# Engineering a nanobody against a Chitinophagaceae antitoxin

The target is a putative antitoxin component of a toxin-antitoxin system, a TIGR02293 family protein from Chitinophagaceae. The sequence used may represent just one domain. Its binding site spans helices and loops, mixing hydrophobic side chains with polar and acidic ones.

Target sequence: MSAATNTKISLFNQYEKELSNPIAMVMKAAEGLAVSVFDEIIRISALNKNQLAAFIDATPKTIDNYRMRQHKLGRIESEQLLQLMALYKKGQEIFGDSEALNQWLKQPASGLGGIIPFDLLYTQGGINLVIEELLRIEYGALA

Starting nanobody (VHH, 113 residues): DVQLQASGGGSVQAGGSLRLSCVASQNISIFITMGWYRQVPGSQRERVALITSSSIKYAGSVEGRFTISRDNAKNSIYLQMNNLKPEDSAVYYCRAVRNSRYWGQGTQVTVSS

This is the structural model for those sequences.
Amino acid sequence: MSAATNTKISLFNQYEKELSNPIAMVMKAAEGLAVSVFDEIIRISALNKNQLAAFIDATPKTIDNYRMRQHKLGRIESEQLLQLMALYKKGQEIFGDSEALNQWLKQPASGLGGIIPFDLLYTQGGINLVIEELLRIEYGALA
Amino acid sequence: DVQLQASGGGSVQAGGSLRLSCVASQNISIFITMGWYRQVPGSQRERVALITSSSIKYAGSVEGRFTISRDNAKNSIYLQMNNLKPEDSAVYYCRAVRNSRYWGQGTQVTVSS
Repeated sequence: MSAATNTKISLFNQYEKELSNPIAMVMKAAEGLAVSVFDEIIRISALNKNQLAAFIDATPKTIDNYRMRQHKLGRIESEQLLQLMALYKKGQEIFGDSEALNQWLKQPASGLGGIIPFDLLYTQGGINLVIEELLRIEYGALA
Repeated sequence: DVQLQASGGGSVQAGGSLRLSCVASQNISIFITMGWYRQVPGSQRERVALITSSSIKYAGSVEGRFTISRDNAKNSIYLQMNNLKPEDSAVYYCRAVRNSRYWGQGTQVTVSS
């Protein structure tokens, strides 16, 4: 282990391969994420603990139990967290920060037929729909 | 339909100041994010400054020298550029985002040594 590179690496940089490569994301999810990644996603997203837990169909108590036992998160929860991480990375690029992205996520999105994007973040399919809408905002509908 | 018009560019000697303005055709409170980008010939546009309802961010190369601000009554954002360097020479564009991304036409900034 080397301490020569003491630069703090952002969560997005740490998972850059997984966020840009669907196979890498699936393989990492199958290994399971450390509970500390849940905590880091709260920090980068500005979501509260209850909200993030609900998105992955968990309770704060369940998360605390995993932390206490030093267990990795399950495959499904880990993939959802990686997808949410991808969403927040793209959203920060478009809107500048997570609070601005969250403002957009709380409002009806015309590109999603008027659905509030936060209401879609409870499933992998819903998260993907929101990511696709962010891509359309960045690159245009016909891109 | 949103239109953005940037102005205030010009020529100035190094160390000088300029203030860019960007006027929107609609009330700017509807935008989640507004900001300034710049482009030199042959390069991609780079982010200079962003302003949201909760934060302001700057590129590292301009932090401490440039200040972005917003005036909702005038439907405008501004970029106060102080201590200008030749490296700041570029076409500056304003940008706004709500459900789509909108660009203004550019305004040229030229800084001579």

All structures and binding effects described here are model predictions, so experiments might tell a different story. Residues are numbered sequentially along each chain, without an antibody numbering scheme.

The starting binder engages the target through its three complementarity-determining regions (CDRs). CDR1 rests on target F95, A100, Q103 and W104, CDR2 lies along target G96 to A100, and CDR3 reaches target I94, F95 and E138. Each variant is built from the current lead and compared with it, beginning with this design. Mutations always refer to the binder.

## 1. S55I

Binder S55, in CDR2, forms a hydrogen bond with target D97. Replacing it with isoleucine is expected to reduce affinity sharply, and the variant has no reliable binding pose. Isoleucine lacks a hydroxyl, so it probably leaves the target carboxylate facing a hydrocarbon where it once had a hydrogen-bond donor. The starting design remains the lead.

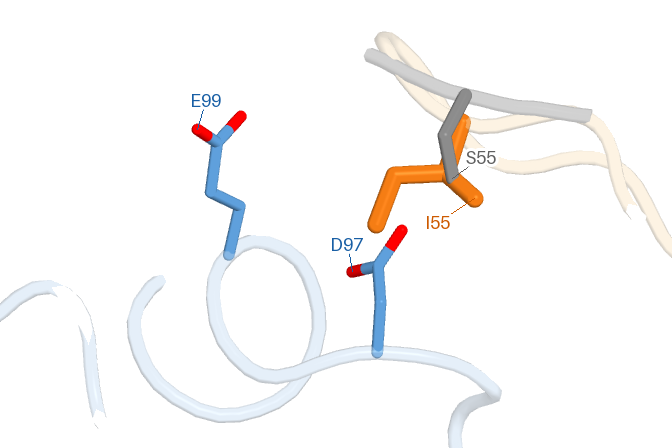
S55I is overlaid on the lead's pose near target D97 and E99, with the old side chain gray, the new one orange and target residues blue. Each close-up shows one of several predicted models, with close polar atoms joined by dashes; only those that persist from model to model count as bonds in the text.

## 2. K57D

In CDR2, binder K57 lies against target G96 and D97. The aspartate variant underperforms badly in silico and cannot be placed on the target with confidence. Charge repulsion is a plausible cause, since a long, positive side chain gives way to a short, negative one beside target D97. Lysine stays.

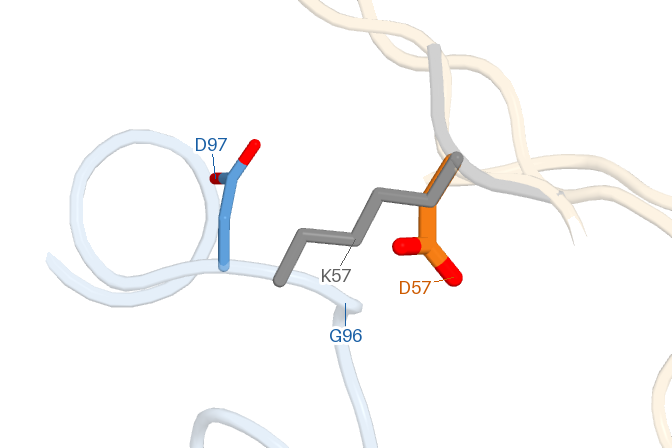
K57D is superimposed on the lead's pose beside target G96 and D97.

## 3. I32V + V97R + R101N

Binder I32, in CDR1, nestles among target F95, A100, Q103 and W104. In CDR3, binder V97 also touches target F95, while binder R101 hydrogen-bonds to the backbone of target E138.

The combination is predicted to be very harmful and is discarded. No convincing complex emerges. Trimming one hydrophobic side chain and making another charged could spoil the packing around target F95, although the three effects cannot be separated.

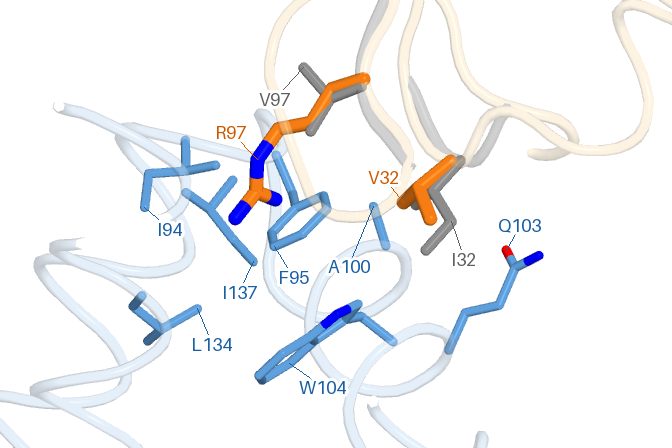
I32V and V97R are laid onto the lead's pose, with target F95, A100, W104 and I137 among the residues drawn.

## 4. T52E + S53P + R101Y

Two mutations fall in CDR2, where binder T52 rests on target A100 and binder S53 grazes target Q103. The third replaces the arginine bonded to the target E138 backbone.

Together they are expected to reduce affinity greatly, so the lead is unchanged. The pose becomes uncertain. Glutamate may be unwelcome near target D97, and proline may distort the loop, but the tyrosine could also contribute.

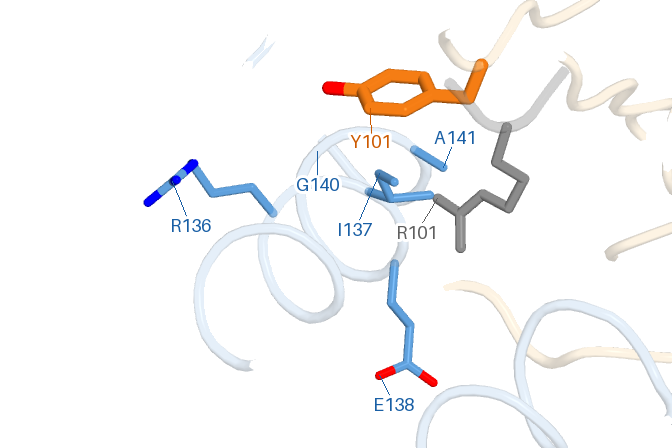
R101Y is shown with target R136, I137, E138, G140 and A141.

## 5. T52P + N99P + R101N

Binder T52 contacts target A100, and binder R101 bonds to the target E138 backbone. Binder N99, in CDR3, only brushes target W104, S110 and I137.

This variant underperforms by a wide margin in silico, lacks a trustworthy pose and is dropped. Proline restricts the backbone and removes its amide hydrogen, so placing it in two binding loops may disturb their shapes.

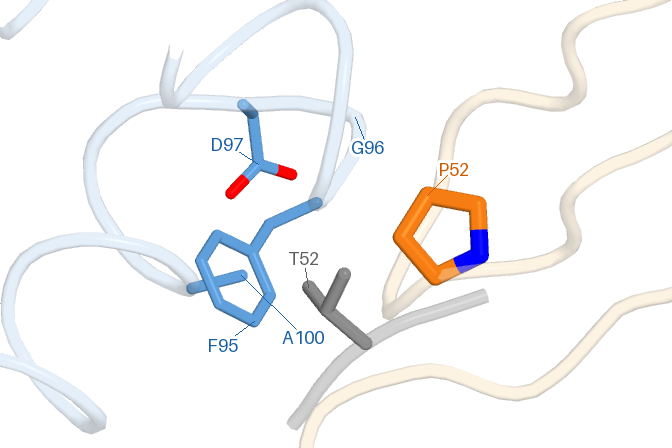
T52P appears alongside target F95, G96, D97 and A100.

## 6. V97I + N99D + S100R

All three mutations lie in CDR3. Binder V97 touches target F95, binder N99 sits loosely by target W104, S110 and I137, and binder S100 skims target I137.

The set is expected to enhance affinity and becomes the current lead. Binder I97 now reaches both F95 and I137 of the target, and binder D99 hydrogen-bonds to target S110. The new R100 finds no lasting partner.

The pose also shifts. Binder R47 and R95 gain salt bridges to target E138, and binder R101 adds a hydrogen bond to the target I137 backbone, while binder S54 loses its hold on target E99. Isoleucine's extra carbon plausibly fills a hydrophobic gap, and aspartate is a good acceptor for a serine hydroxyl, but no single mutation can be credited.

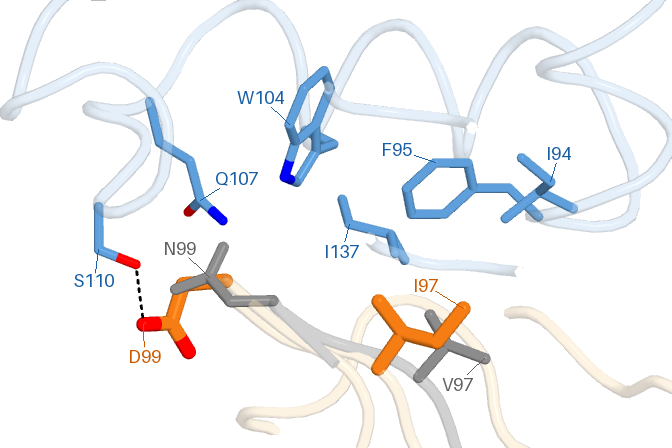
N99D and V97I are shown among target I94, F95, W104, Q107, S110 and I137.

## 7. T33K + D99P + R101K

Binder T33, in CDR1, lies against target F95 and hydrogen-bonds to its backbone. Binder D99 bonds to target S110, and binder R101 to the backbone of target I137 and E138.

These mutations are predicted to be severely harmful and are not kept. No dependable pose is found. Lysine is probably too long to reproduce threonine's close fit, and proline has no side-chain acceptor for target S110.

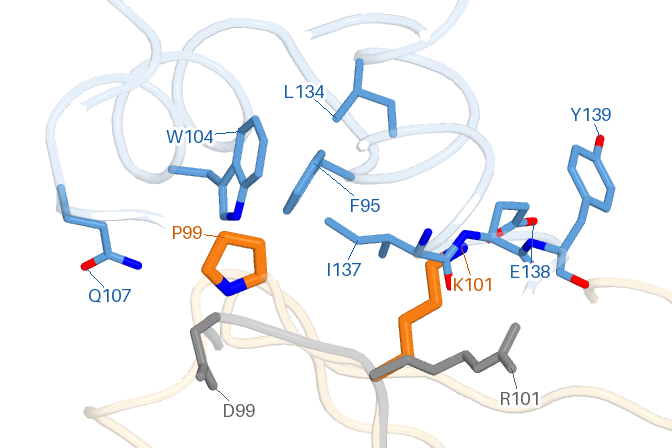
R101K and D99P are overlaid on the lead's pose, with target residues including W104, Q107, I137 and E138.

## 8. T33I + I97L + R101L

Binder T33 and R101 both hydrogen-bond to the target backbone, while binder I97 spans target F95 and I137. In silico, the triple mutant underperforms heavily, with no well-defined binding mode, and the lead stands. Although the site is partly hydrophobic, aliphatic side chains at binder positions 33 and 101 cannot make hydrogen bonds, which may explain the loss. Leucine's different branching could also matter at position 97.

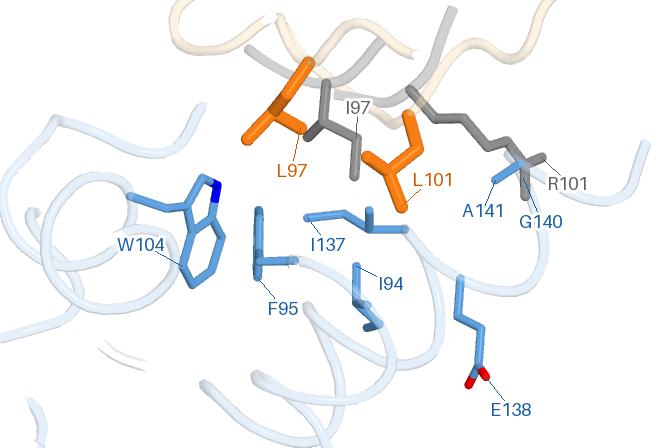
R101L and I97L are drawn with target residues including F95, W104, I137 and E138.

## 9. T52H + I97W + R101F

In the current lead, binder T52 touches target A100 and hydrogen-bonds to target D97. Binder I97 contacts target F95 and I137, and binder R101 holds the backbone of target I137 and E138.

Introducing aromatic rings at all three positions is expected to reduce affinity substantially, and the variant is set aside. Its placement is unresolved. The rings at positions 52 and 97 may simply be too bulky for spaces that accommodate threonine and isoleucine.

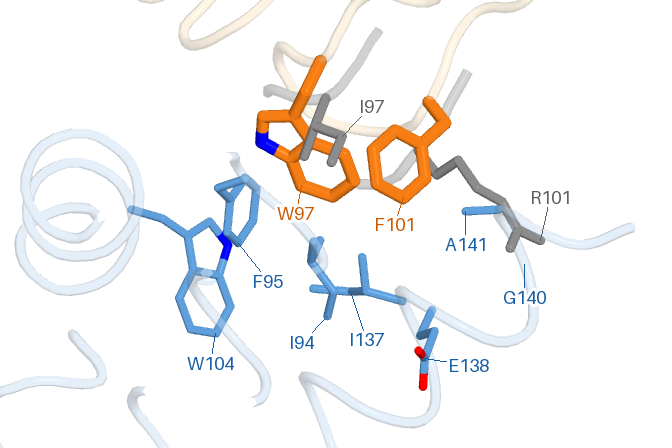
R101F and I97W appear near target I94, F95, W104, I137 and E138.

## 10. R98N

Binder R98, in CDR3, makes only glancing contact with target W104 and Q107. Asparagine here is predicted to be helpful, and the mutation joins the lead.

The new N98 is itself only marginally in touch with target F95 and W104. Its neighbor, binder D99, gains hydrogen bonds to target W104 and the target S110 backbone. Meanwhile, the salt bridges from binder R47 and R95 to target E138 disappear, as does the bond from binder R101 to the target I137 backbone. A smaller, neutral residue may let the loop settle better, but these mixed contact changes do not clearly explain the gain.

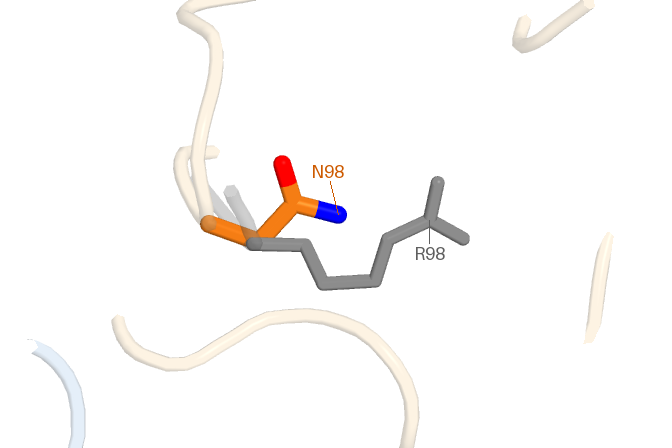
R98N is shown with no target residue close enough to be drawn.

## 11. S54N + R95N + S101 in place of R101

Binder S54, in CDR2, lightly touches target D97 and E99. In CDR3, binder R95 now just grazes target I94, and binder R101 bonds to the target E138 backbone.

S54N + R95N + R101S outperforms the current lead in silico and replaces it. Binder N54 remains peripheral and binder N95 has no stable contact, but binder S101 fits against target I137 and hydrogen-bonds to its backbone.

As the pose shifts, binder framework residue R47 leans on target E93 and forms a salt bridge with it, despite approaching the positive target K90. Binder D99 gives up its bonds to target W104 and the target S110 backbone. Removing two long arginines may allow a better overall seating, though the individual contributions are unknown.

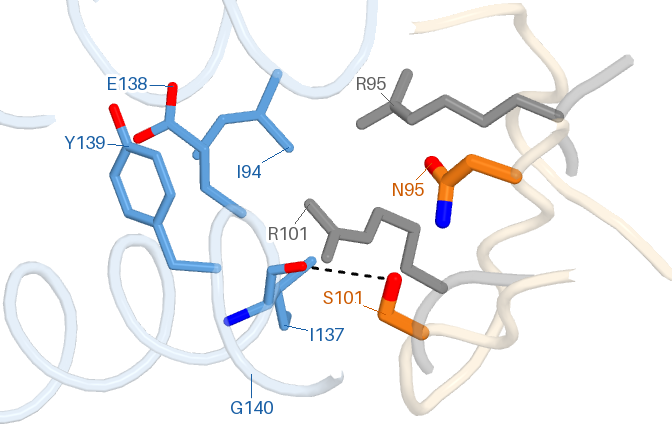
R101S and R95N are displayed with target I94, I137, E138, Y139 and G140.

## 12. L50I + S55D + D99Y

Binder L50, in CDR2, skims target residues E93 to G96. Binder S55 hydrogen-bonds to target D97, and binder D99 to target S110.

The combination is predicted to be highly harmful, yields no credible pose and is not carried forward. Aspartate at binder position 55 probably repels target D97, while tyrosine puts a large ring where a compact acceptor sat.

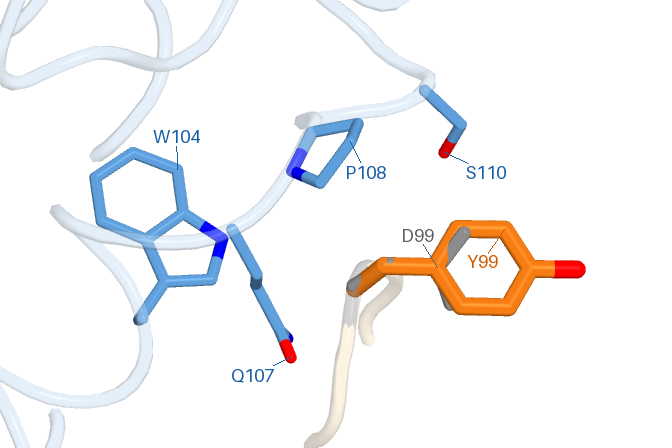
D99Y is laid onto the lead's pose beside target W104, Q107, P108 and S110.

## 13. I32L + Y58D + D99S

Binder I32 contacts target F95, A100, Q103 and W104. Binder Y58, in CDR2, scarcely reaches target M1, and binder D99 bonds to target S110.

This variant underperforms markedly in silico, leaving the lead in place. Binder L32 loses target A100, binder S99 fails to keep the hydrogen bond, and binder D58 has no persistent contact. Binder R47 also parts from target E93. The decline may reflect several losses adding up across the interface.

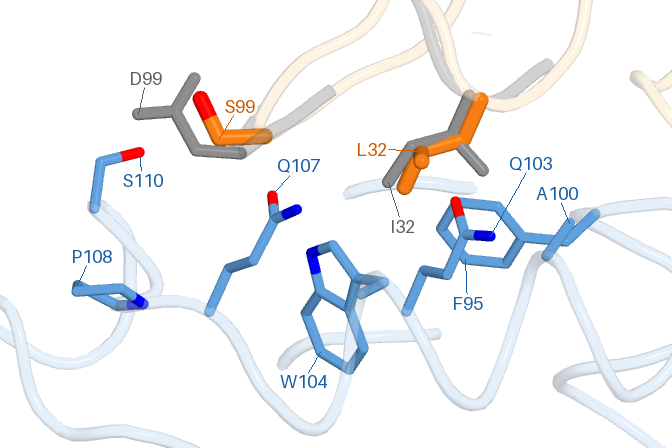
I32L and D99S are shown with target residues including F95, A100, Q103, W104 and S110.

## 14. T33D + T52S + Y58D

Binder T33 engages target F95 and its backbone, binder T52 meets target D97 and A100, and binder Y58 brushes target M1.

These changes are expected to reduce affinity steeply and are rejected. The complex cannot be modelled reliably. Burying a carboxylate beside target F95 is likely to be costly, and serine lacks the methyl group with which threonine may touch target A100.

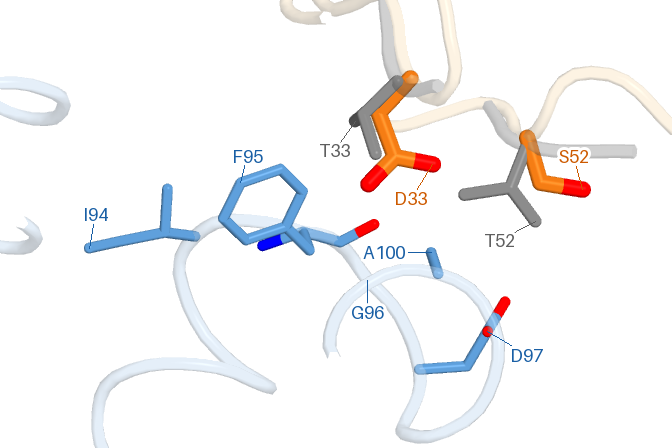
T33D and T52S are superimposed on the lead's pose near target I94, F95, G96, D97 and A100.

## 15. T33F

Here only binder T33 changes, the residue that both rests on target F95 and bonds to its backbone. Phenylalanine is predicted to be very harmful, and no secure pose remains, so threonine is retained. This single mutation shows that position 33 is sensitive in its own right. Lysine, isoleucine and aspartate also appear there in losing variants, which is consistent with a need for a small, neutral hydrogen-bonding side chain.

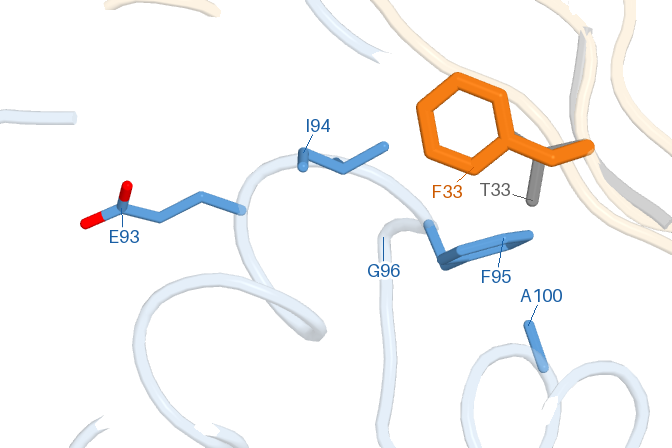
T33F is overlaid on the lead's pose among target E93, I94, F95, G96 and A100.

## 16. N54S + D99N + S101I

Binder N54 sits loosely by target D97 and E99, binder D99 bonds to target S110, and binder S101 contacts target I137 and its backbone. The first two mutations restore starting residues.

The variant strongly underperforms in silico and is not adopted. Binder S54 gains a hydrogen bond to target D97, and binder N99 bonds to target S110 through its own backbone. Binder I101 still touches target I137 but loses the hydrogen bond. Elsewhere, binder I32 leaves target F95, and the salt bridge between binder R47 and target E93 breaks. These losses apparently outweigh the new bond in CDR2.

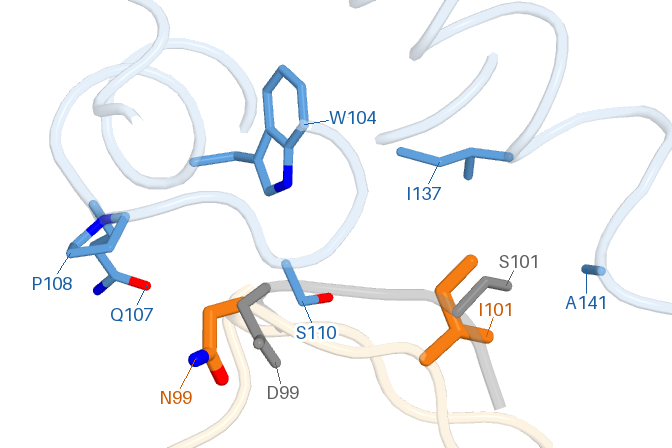
D99N and S101I appear with target W104, Q107, P108, S110, I137 and A141.

## The final design and what the target favors

The best design is variant 11, which carries S54N + R95N + V97I + R98N + N99D + S100R + R101S relative to the start. It far outperforms the starting nanobody in silico, and its interface is predicted with confidence.

Final sequence: DVQLQASGGGSVQAGGSLRLSCVASQNISIFITMGWYRQVPGSQRERVALITSNSIKYAGSVEGRFTISRDNAKNSIYLQMNNLKPEDSAVYYCNAINDRSYWGQGTQVTVSS

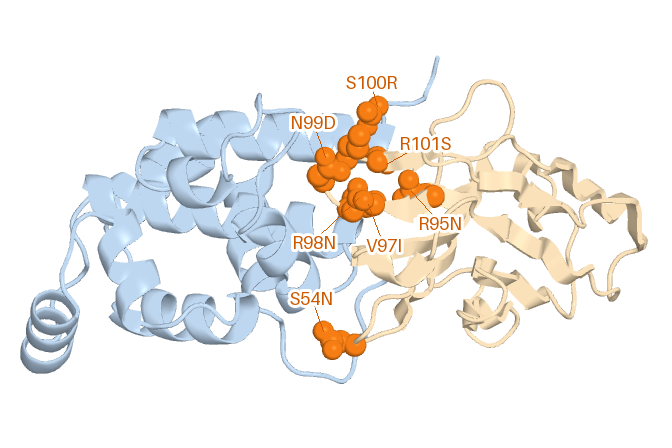
The final complex is shown with the target pale blue, the binder pale orange and the side chains that differ from the start as orange spheres.

The predictions favor compact, beta-branched side chains around target F95. Binder I32 and I97 supply hydrophobic packing that extends to target W104 and I137 respectively, while binder T33 adds a hydrogen bond to the target backbone.

Around this center, they favor small polar residues: hydroxyls at binder positions 52 and 55 for target D97, aspartate at 99 for target S110, and serine at 101 for the target I137 backbone. Asparagine is preferred over arginine at binder position 98. Longer, positive side chains serve at the edges, where binder K57 meets target G96, binder R47 pairs with target E93 and E138, and binder R45 rests on target L142.

The clearest things to avoid, each tested alone, are a bulky ring at binder position 33, a hydrophobic replacement for the hydroxyl at 55, and a negative charge at 57. With less certainty, because the mutations come in groups, the predictions also disfavor loop prolines, added acids near target D97, and charged or oversized side chains against target F95.